# Mutating an antibody Fv against flagellar protein FlbT

The target, flagellar protein FlbT: MSRSINLSLRGQERIFINGAVLRVDRKVTIELLNDATFLLEAHVLQVEQAKTPLRQLYFIAQAMLIDPSNAGQVRQAYDKVEQAILDQTPDRPVVAALAAARDLLNRGRPFEVLRMLRGVFEPEDAPSRPNSNSLTHQVA

The starting Fv, numbered sequentially along its heavy (H:) and light (L:) chains: VH: QITLKESGPTLVKPTQTLTLTCTVSGFTFSKSPDHWIRQPPGKALEWLGVIYSNGNTKYNAAFMSRLTITKDNSKNQVVLTMNNMDPVDTATYYCARAAIFIEYAAYWGQGTLVTVSS VL: DIQMTQSPSSLSASVGDRVTITCKASQDISHLLAWYQQKPGKAPKLLIYDASRRHTGVPDRFSGSGYGTDFTFTISSLQPEDIATYFCQQAYSSPWTFGQGTKLEIK

Computed backbone of the complex, before any changes:
């Protein structure tokens, strides 16, 4: 049986699992013996990190995972932000990731939506957009 | 971006009840707990209490006989009620929200100075 | 209630200096300690949680360490915008308690 999921946590690390936030007092390994909704502390996006539309989309999907009782209302916000991103004519990998994420979301798999969106995040240290004066005077 | 803003009276007479409202706006889909914390002029911060998203509360024992914290999730509001105000309760009052899964107060309002005097 | 004692109560340093502030808890609080920055007239800002973890958006020059009762906060190279009062806070048990603060000034 090599299909179980093992989660390793360092002392004092946190995990969300099935509606509970747990903190462990020492290093542990947890084997998931059946399906569970979980989110590792390392994959949590805090509100101040939601600076770009893709990260905002991630934050919304995260809210659906953490609080499924409000998922219908939150889904409307997801759909709006997704459409705003698509209206900007993003690169092909982003379009593919959004399509895959929408399919996963429609199948009730928000954990995999989060993984899909992480794969197309812009780096946090990405250069700022040149000021409009520079772009106006230069052919890119 | 999350914004917390305290509103309510800035002058209260001794023995009166203080009611402050904290309004939370921005990307606030998380169910993080909310805190009330105050700072008397020139003194250390004093934790008053916390309310969790399910409505459960914990209070600092020093204040718990006259302190109530309530929450209206539909309005994104957290309300502090403190009875029998005294001049020693003069302080800047802050509301604050914990970060997701992190128990520490990460997002603070600007604070409101409440003066208790005749 | 757990008492949090900071040292020093005030500090004067030059831009570029390494600054160290200590905090002592009256009992073992594991690593459940935070550091806050408060500028005059402003709300506190969370810098460090769990003794050593930087909150998102906090510059690399801020760091923390410690476990149990003795904790250290460090600014590796002081900048002009770092003028503030710094507080430690324990999150081990209710009520949360804060240090009295360390006022940092620049020469």

Every structure and binding change here is a computational prediction, unconfirmed by measurement.

## H:Phe29Trp and H:Tyr107Trp

Should we worry that H:Phe29Trp with H:Tyr107Trp might wreck binding?

Prediction: Binding does worsen. H:Trp29 keeps target Phe59 and Ala63 and adds Gln62 and Ile66, while H:Trp107 retains target Val47 and Glu48. But the pose shifts, and H:Ile100 loses target Val44 and Phe59. The larger rings may displace useful packing elsewhere.

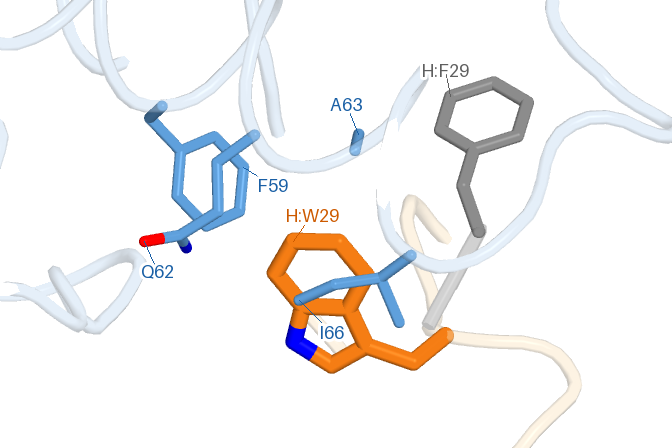
H:Phe29Trp (old side chain gray, overlaid on the new pose; new orange) with target Phe59, Gln62, Ala63 and Ile66 (blue). Throughout, dashed lines are the polar contacts of just the one model drawn; the description keeps to bonds found in a majority of the models.

## H:Ala99Asn and H:Tyr107Gln

Does H:Ala99Asn with H:Tyr107Gln impair binding?

Prediction: Yes, it does. In the incumbent, H:Ala99 grazes target Gln46, and H:Tyr107 rests against target Val47 and Glu48, hydrogen-bonding to the latter. The candidate cannot be placed reliably, so lost ring packing is only a possible cause.

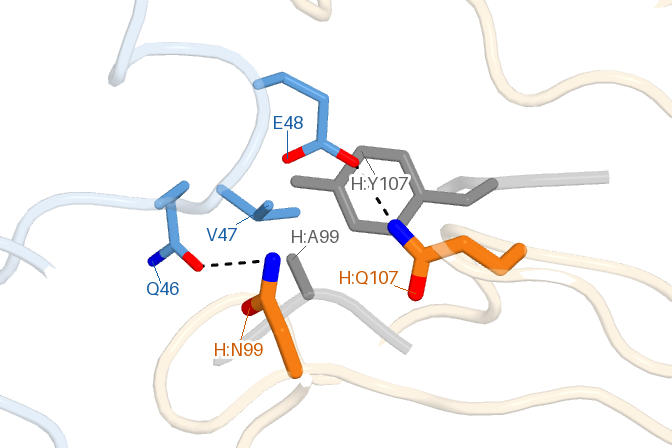
H:Ala99Asn and H:Tyr107Gln with target Gln46, Val47 and Glu48.

## H:Tyr107Ala and L:Arg53Tyr

Suppose we introduce H:Tyr107Ala and L:Arg53Tyr. What happens?

Prediction: Binding weakens. H:Ala107 no longer reaches target Val47 or Glu48, and L:Tyr53 trades a salt bridge with target Glu41 for contact with Pro130. The pose shifts, and either loss could contribute.

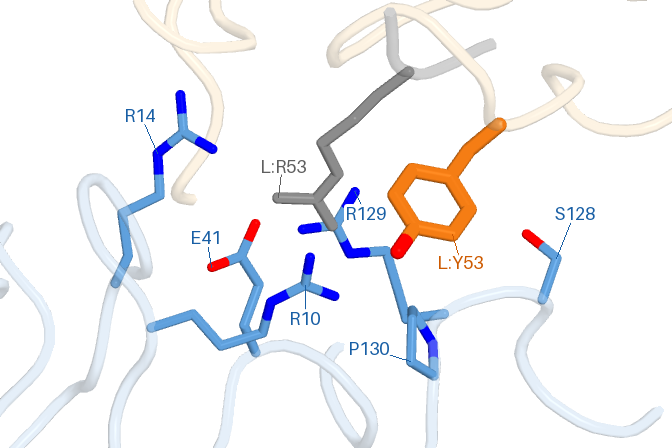
L:Arg53Tyr with target Arg14, Glu41, Arg129 and Pro130.

## H:Tyr107Phe and L:Asp50Asn

Does H:Tyr107Phe with L:Asp50Asn improve or worsen binding?

Prediction: It worsens it greatly. No dependable pose emerges. Both mutations roughly preserve shape, but they remove the hydroxyl available to target Glu48 and the charge paired with target Arg14, suggesting that shape alone is insufficient.

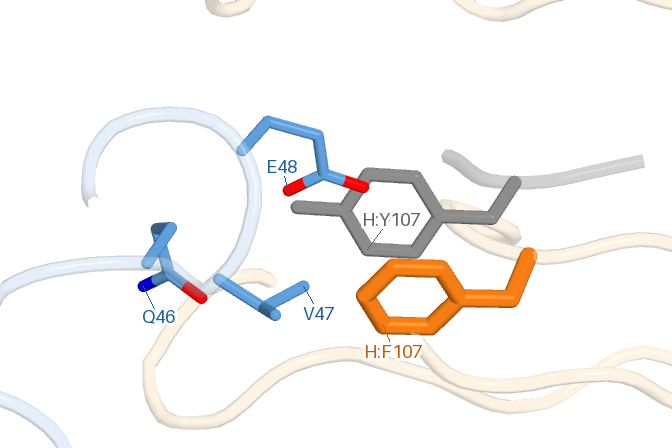
H:Tyr107Phe with target Gln46, Val47 and Glu48.

## H:Phe29Tyr

How would you characterise the effect of H:Phe29Tyr?

Prediction: Neutral, with binding about the same. The ring moves from target Phe59 and Ala63 to Ile66 and Asp67, and H:Ser30 gains hydrogen bonds to target Asp67. Gains and losses may cancel. The starting design remains the incumbent.

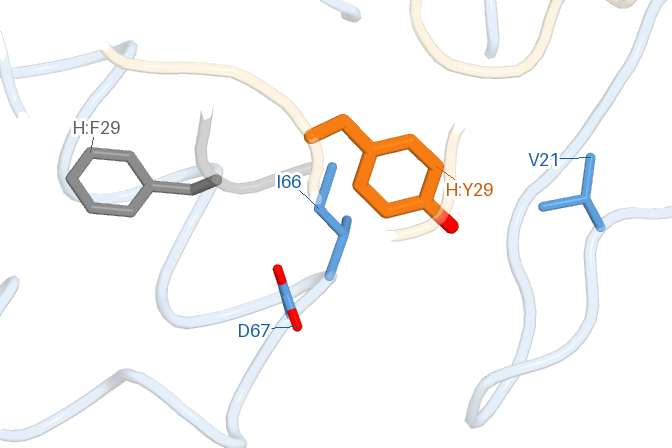
H:Phe29Tyr with target Val21, Ile66 and Asp67, the old binder overlaid on the new pose.

## H:Ala99Asp and H:Ile100Asn

Should we worry about H:Ala99Asp with H:Ile100Asn?

Prediction: Yes, binding worsens sharply. H:Ile100 normally lies against target Val44 and Phe59, with a backbone hydrogen bond to Gln46. The new pose is uncertain, but a polar residue beside a new charge plausibly suits this greasy patch poorly.

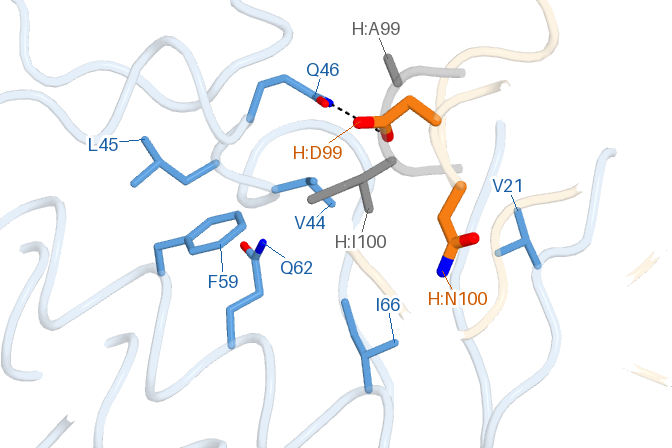
H:Ala99Asp and H:Ile100Asn with target Val44, Gln46 and Phe59.

## L:Arg53Asn and L:Thr56Arg

Do L:Arg53Asn and L:Thr56Arg impair binding?

Prediction: Yes, binding is impaired. Asparagine cannot keep the salt bridge to target Glu41, and a long arginine may disrupt threonine's fit against target Glu48 and Gln49. Without a trustworthy pose, both explanations stay tentative.

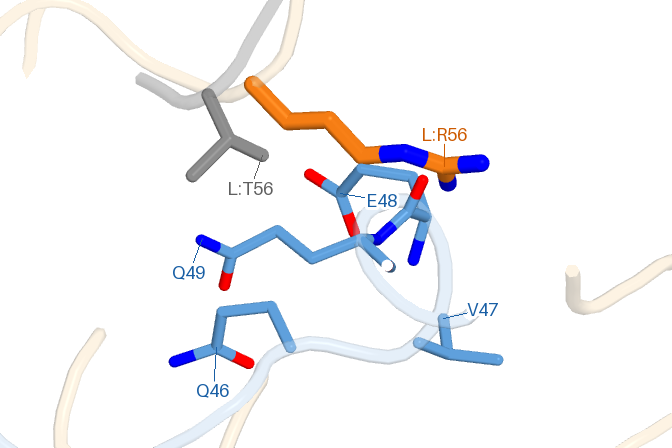
L:Thr56Arg overlaid on the incumbent's pose, with target Glu48 and Gln49.

## L:Asp50Trp

Suppose we introduce L:Asp50Trp. What happens to binding?

Prediction: It weakens drastically. The salt bridge to target Arg14 becomes impossible, and the model finds no convincing pose. Together with the earlier asparagine candidate, this suggests the negative charge matters, though tryptophan's bulk may also hurt.

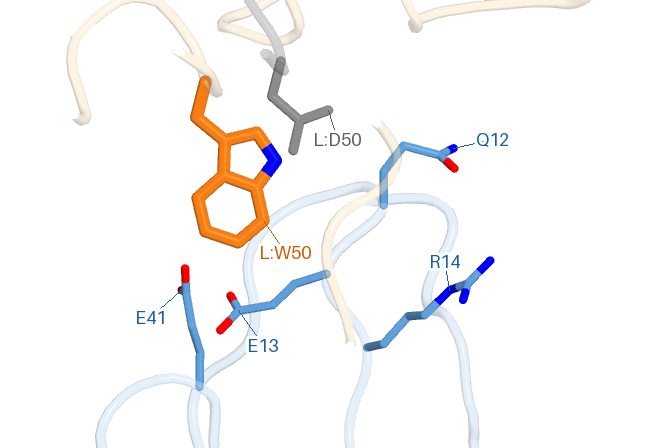
L:Asp50Trp with target Gln12, Glu13, Arg14 and Glu41.

## H:Ser30Tyr

Does H:Ser30Tyr improve or worsen binding?

Prediction: It improves it. Serine makes no lasting contact, whereas tyrosine reaches target Phe59. An aromatic ring against this helix probably buries more nonpolar surface. This candidate becomes the incumbent.

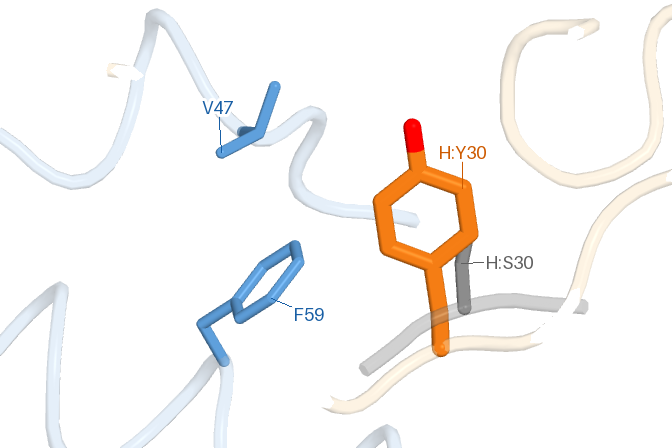
H:Ser30Tyr with target Val47 and Phe59.

## H:Tyr30Asp and H:Phe101Tyr

What is the effect of H:Tyr30Asp with H:Phe101Tyr?

Prediction: Strongly unfavourable for binding. Aspartate removes the ring just placed against target Phe59. H:Tyr101 adds a hydroxyl to a ring normally nestled among target Phe16, Val21, Leu39, Val44 and Ile66. The pose is unresolved, and either mutation could be costly.

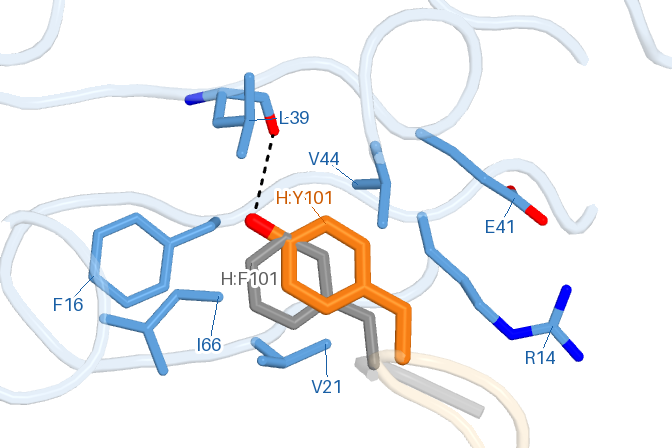
H:Phe101Tyr with target Phe16, Val21, Leu39, Val44 and Ile66.

## H:Ile100Glu and H:Ile102Ser

Should we fear for binding with H:Ile100Glu and H:Ile102Ser?

Prediction: Yes, it becomes far worse. Glutamate puts charge where isoleucine meets target Val44 and Phe59, while serine replaces a residue that only brushes target Arg14 and Gln46. Lost hydrophobic contact is again plausible, though no reliable pose supports it.

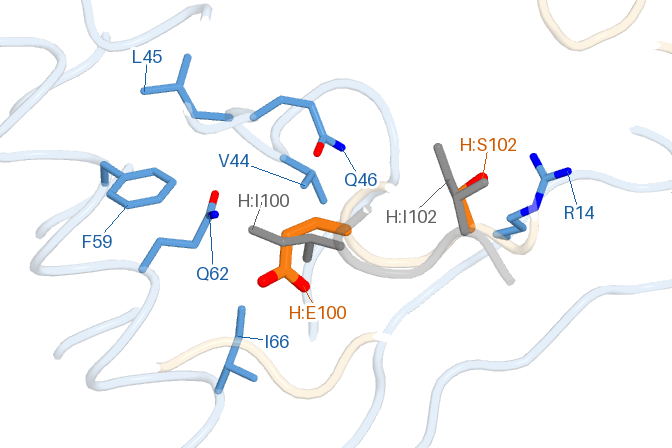
H:Ile100Glu and H:Ile102Ser with target Arg14, Val44, Gln46 and Phe59.

## H:Phe101Tyr

Does H:Phe101Tyr alone impair binding?

Prediction: Yes, binding suffers. Tyrosine hydrogen-bonds to the backbone of target Leu39 and leans on Arg14 and Glu41, but gives up packing with Leu39 and Ile66. The new bond may not repay the cost of burying a hydroxyl in an oily pocket.

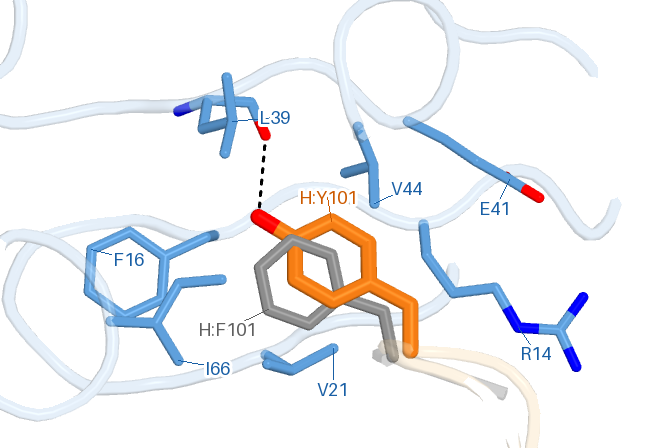
H:Phe101Tyr with target Arg14, Leu39, Glu41 and Ile66.

## H:Tyr52Gln and L:His55Phe

Suppose we make H:Tyr52Gln and L:His55Phe. What follows?

Prediction: Binding improves. Neither H:Tyr52 nor H:Gln52 steadily touches the target, and L:Phe55 merely skims target Glu48, losing histidine's hydrogen bond. Elsewhere, H:Gln1 gains a hydrogen bond to the backbone of target Ala50, and L:Thr56 swaps target Gln49 for Gln46. These contacts do not clearly explain the gain. Both mutations carry forward.

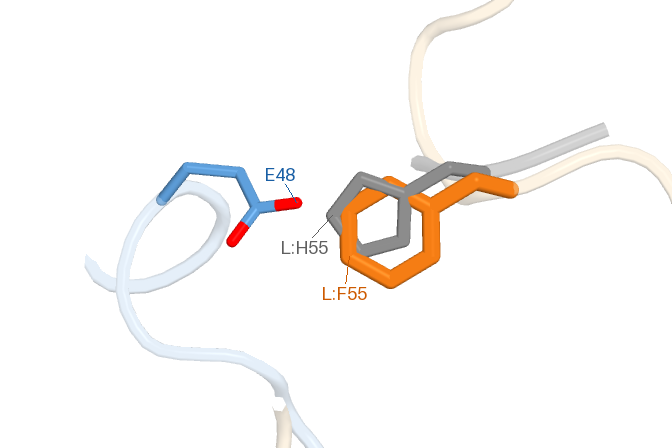
L:His55Phe with target Glu48.

## L:Tyr49Gln

Does L:Tyr49Gln improve or worsen binding?

Prediction: It worsens it. This framework tyrosine lies against target Arg14 and hydrogen-bonds to Glu41. Glutamine keeps neither contact, probably because it lacks the ring's surface and reach.

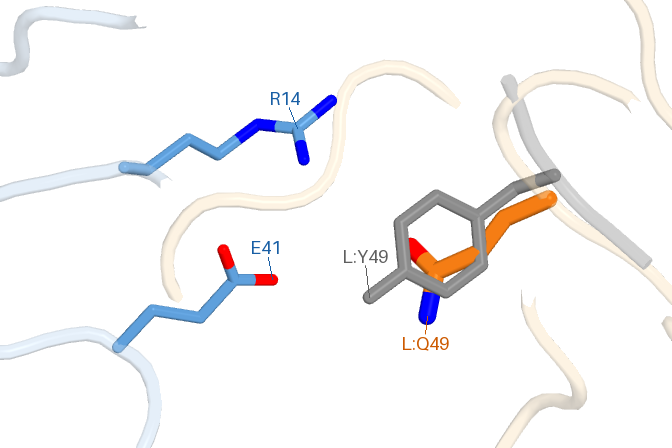
L:Tyr49Gln with target Arg14 and Glu41.

## L:Phe55Tyr

How would you characterise L:Phe55Tyr?

Prediction: Neutral, leaving binding essentially unaltered. Tyrosine meets target Gln46 and Glu48 and hydrogen-bonds to the latter, but H:Lys31 loses its salt bridge with target Asp67, perhaps offsetting the gain. The incumbent keeps L:Phe55.

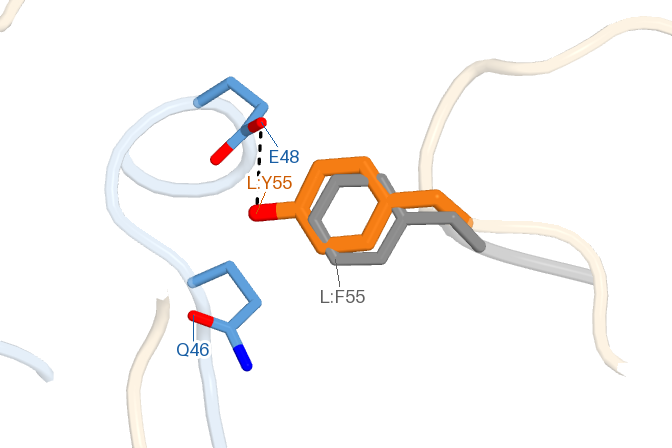
L:Phe55Tyr with target Gln46 and Glu48.

## H:Gly26Leu and H:Ser32Leu

Should we worry about H:Gly26Leu with H:Ser32Leu?

Prediction: No, they should enhance binding. H:Leu26 only grazes target Val47, and H:Leu32 has no stable target contact. However, H:Tyr30 gains hydrogen bonds to target Gln62 and the backbones of Phe59 and Ala63, so one or both leucines may act by reshaping their loop. Both join the incumbent.

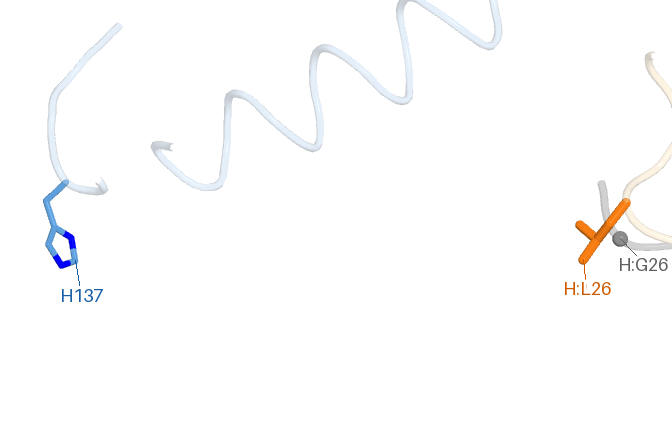
H:Gly26Leu with target His137.

## H:Gln52Leu and H:Phe101Leu

Do H:Gln52Leu and H:Phe101Leu impair binding?

Prediction: No, binding stays about the same. H:Leu52 makes no steady target contact. H:Leu101 keeps target Phe16, Val44 and the backbone hydrogen bond to Arg14, but loses Val21, Leu39 and Ile66. Salt bridges gained between H:Glu103 and target Arg14 and Arg23 may compensate. Neither mutation is kept.

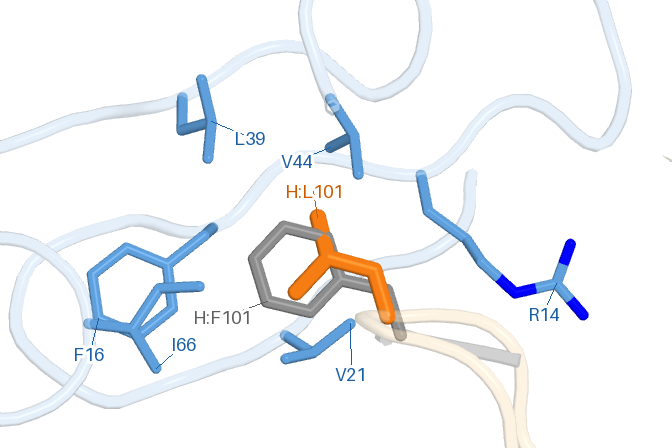
H:Phe101Leu with target Arg14, Phe16, Val21, Leu39, Val44 and Ile66.

## What FlbT wants from a binder

The best design overall carries H:Gly26Leu, H:Ser30Tyr, H:Ser32Leu, H:Tyr52Gln and L:His55Phe. It has a confidently modelled interface and is predicted to bind far better than the start.

Its sequence: VH: QITLKESGPTLVKPTQTLTLTCTVSLFTFYKLPDHWIRQPPGKALEWLGVIQSNGNTKYNAAFMSRLTITKDNSKNQVVLTMNNMDPVDTATYYCARAAIFIEYAAYWGQGTLVTVSS VL: DIQMTQSPSSLSASVGDRVTITCKASQDISHLLAWYQQKPGKAPKLLIYDASRRFTGVPDRFSGSGYGTDFTFTISSLQPEDIATYFCQQAYSSPWTFGQGTKLEIK

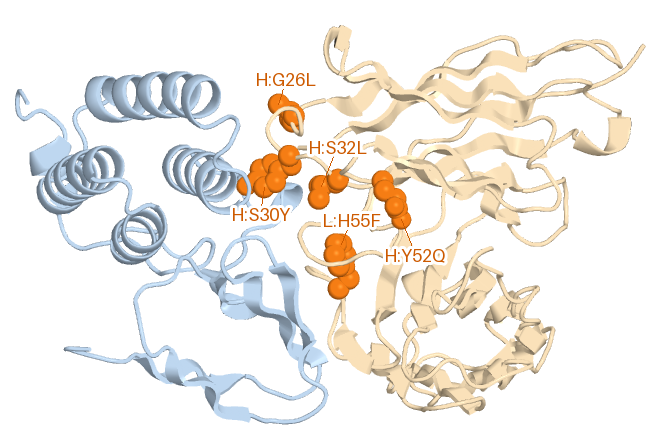
The final complex, with the target pale blue, the binder pale orange and side chains that differ from the start as orange spheres.

The predictions favour a nonpolar centre, with H:Ile100 against target Val44 and Phe59, and H:Phe101 in the pocket around target Phe16, where leucine is tolerated in one paired candidate. They also favour H:Tyr30 against target Phe59, the only gain traced to a single mutation. The other gains come in pairs and may be indirect.

Around that centre, they favour acidic L:Asp50 opposite target Arg14, and the ring and hydroxyl of L:Tyr49 beside target Arg14 and Glu41. Keeping H:Tyr107 at target Val47 and Glu48, and L:Arg53 at target Glu41, also looks preferable, although neither is tested alone.

They disfavour adding polarity or charge to the hydrophobic centre and removing the partners of target Arg14 and Glu41. An extra hydrogen bond does not by itself ensure better predicted binding.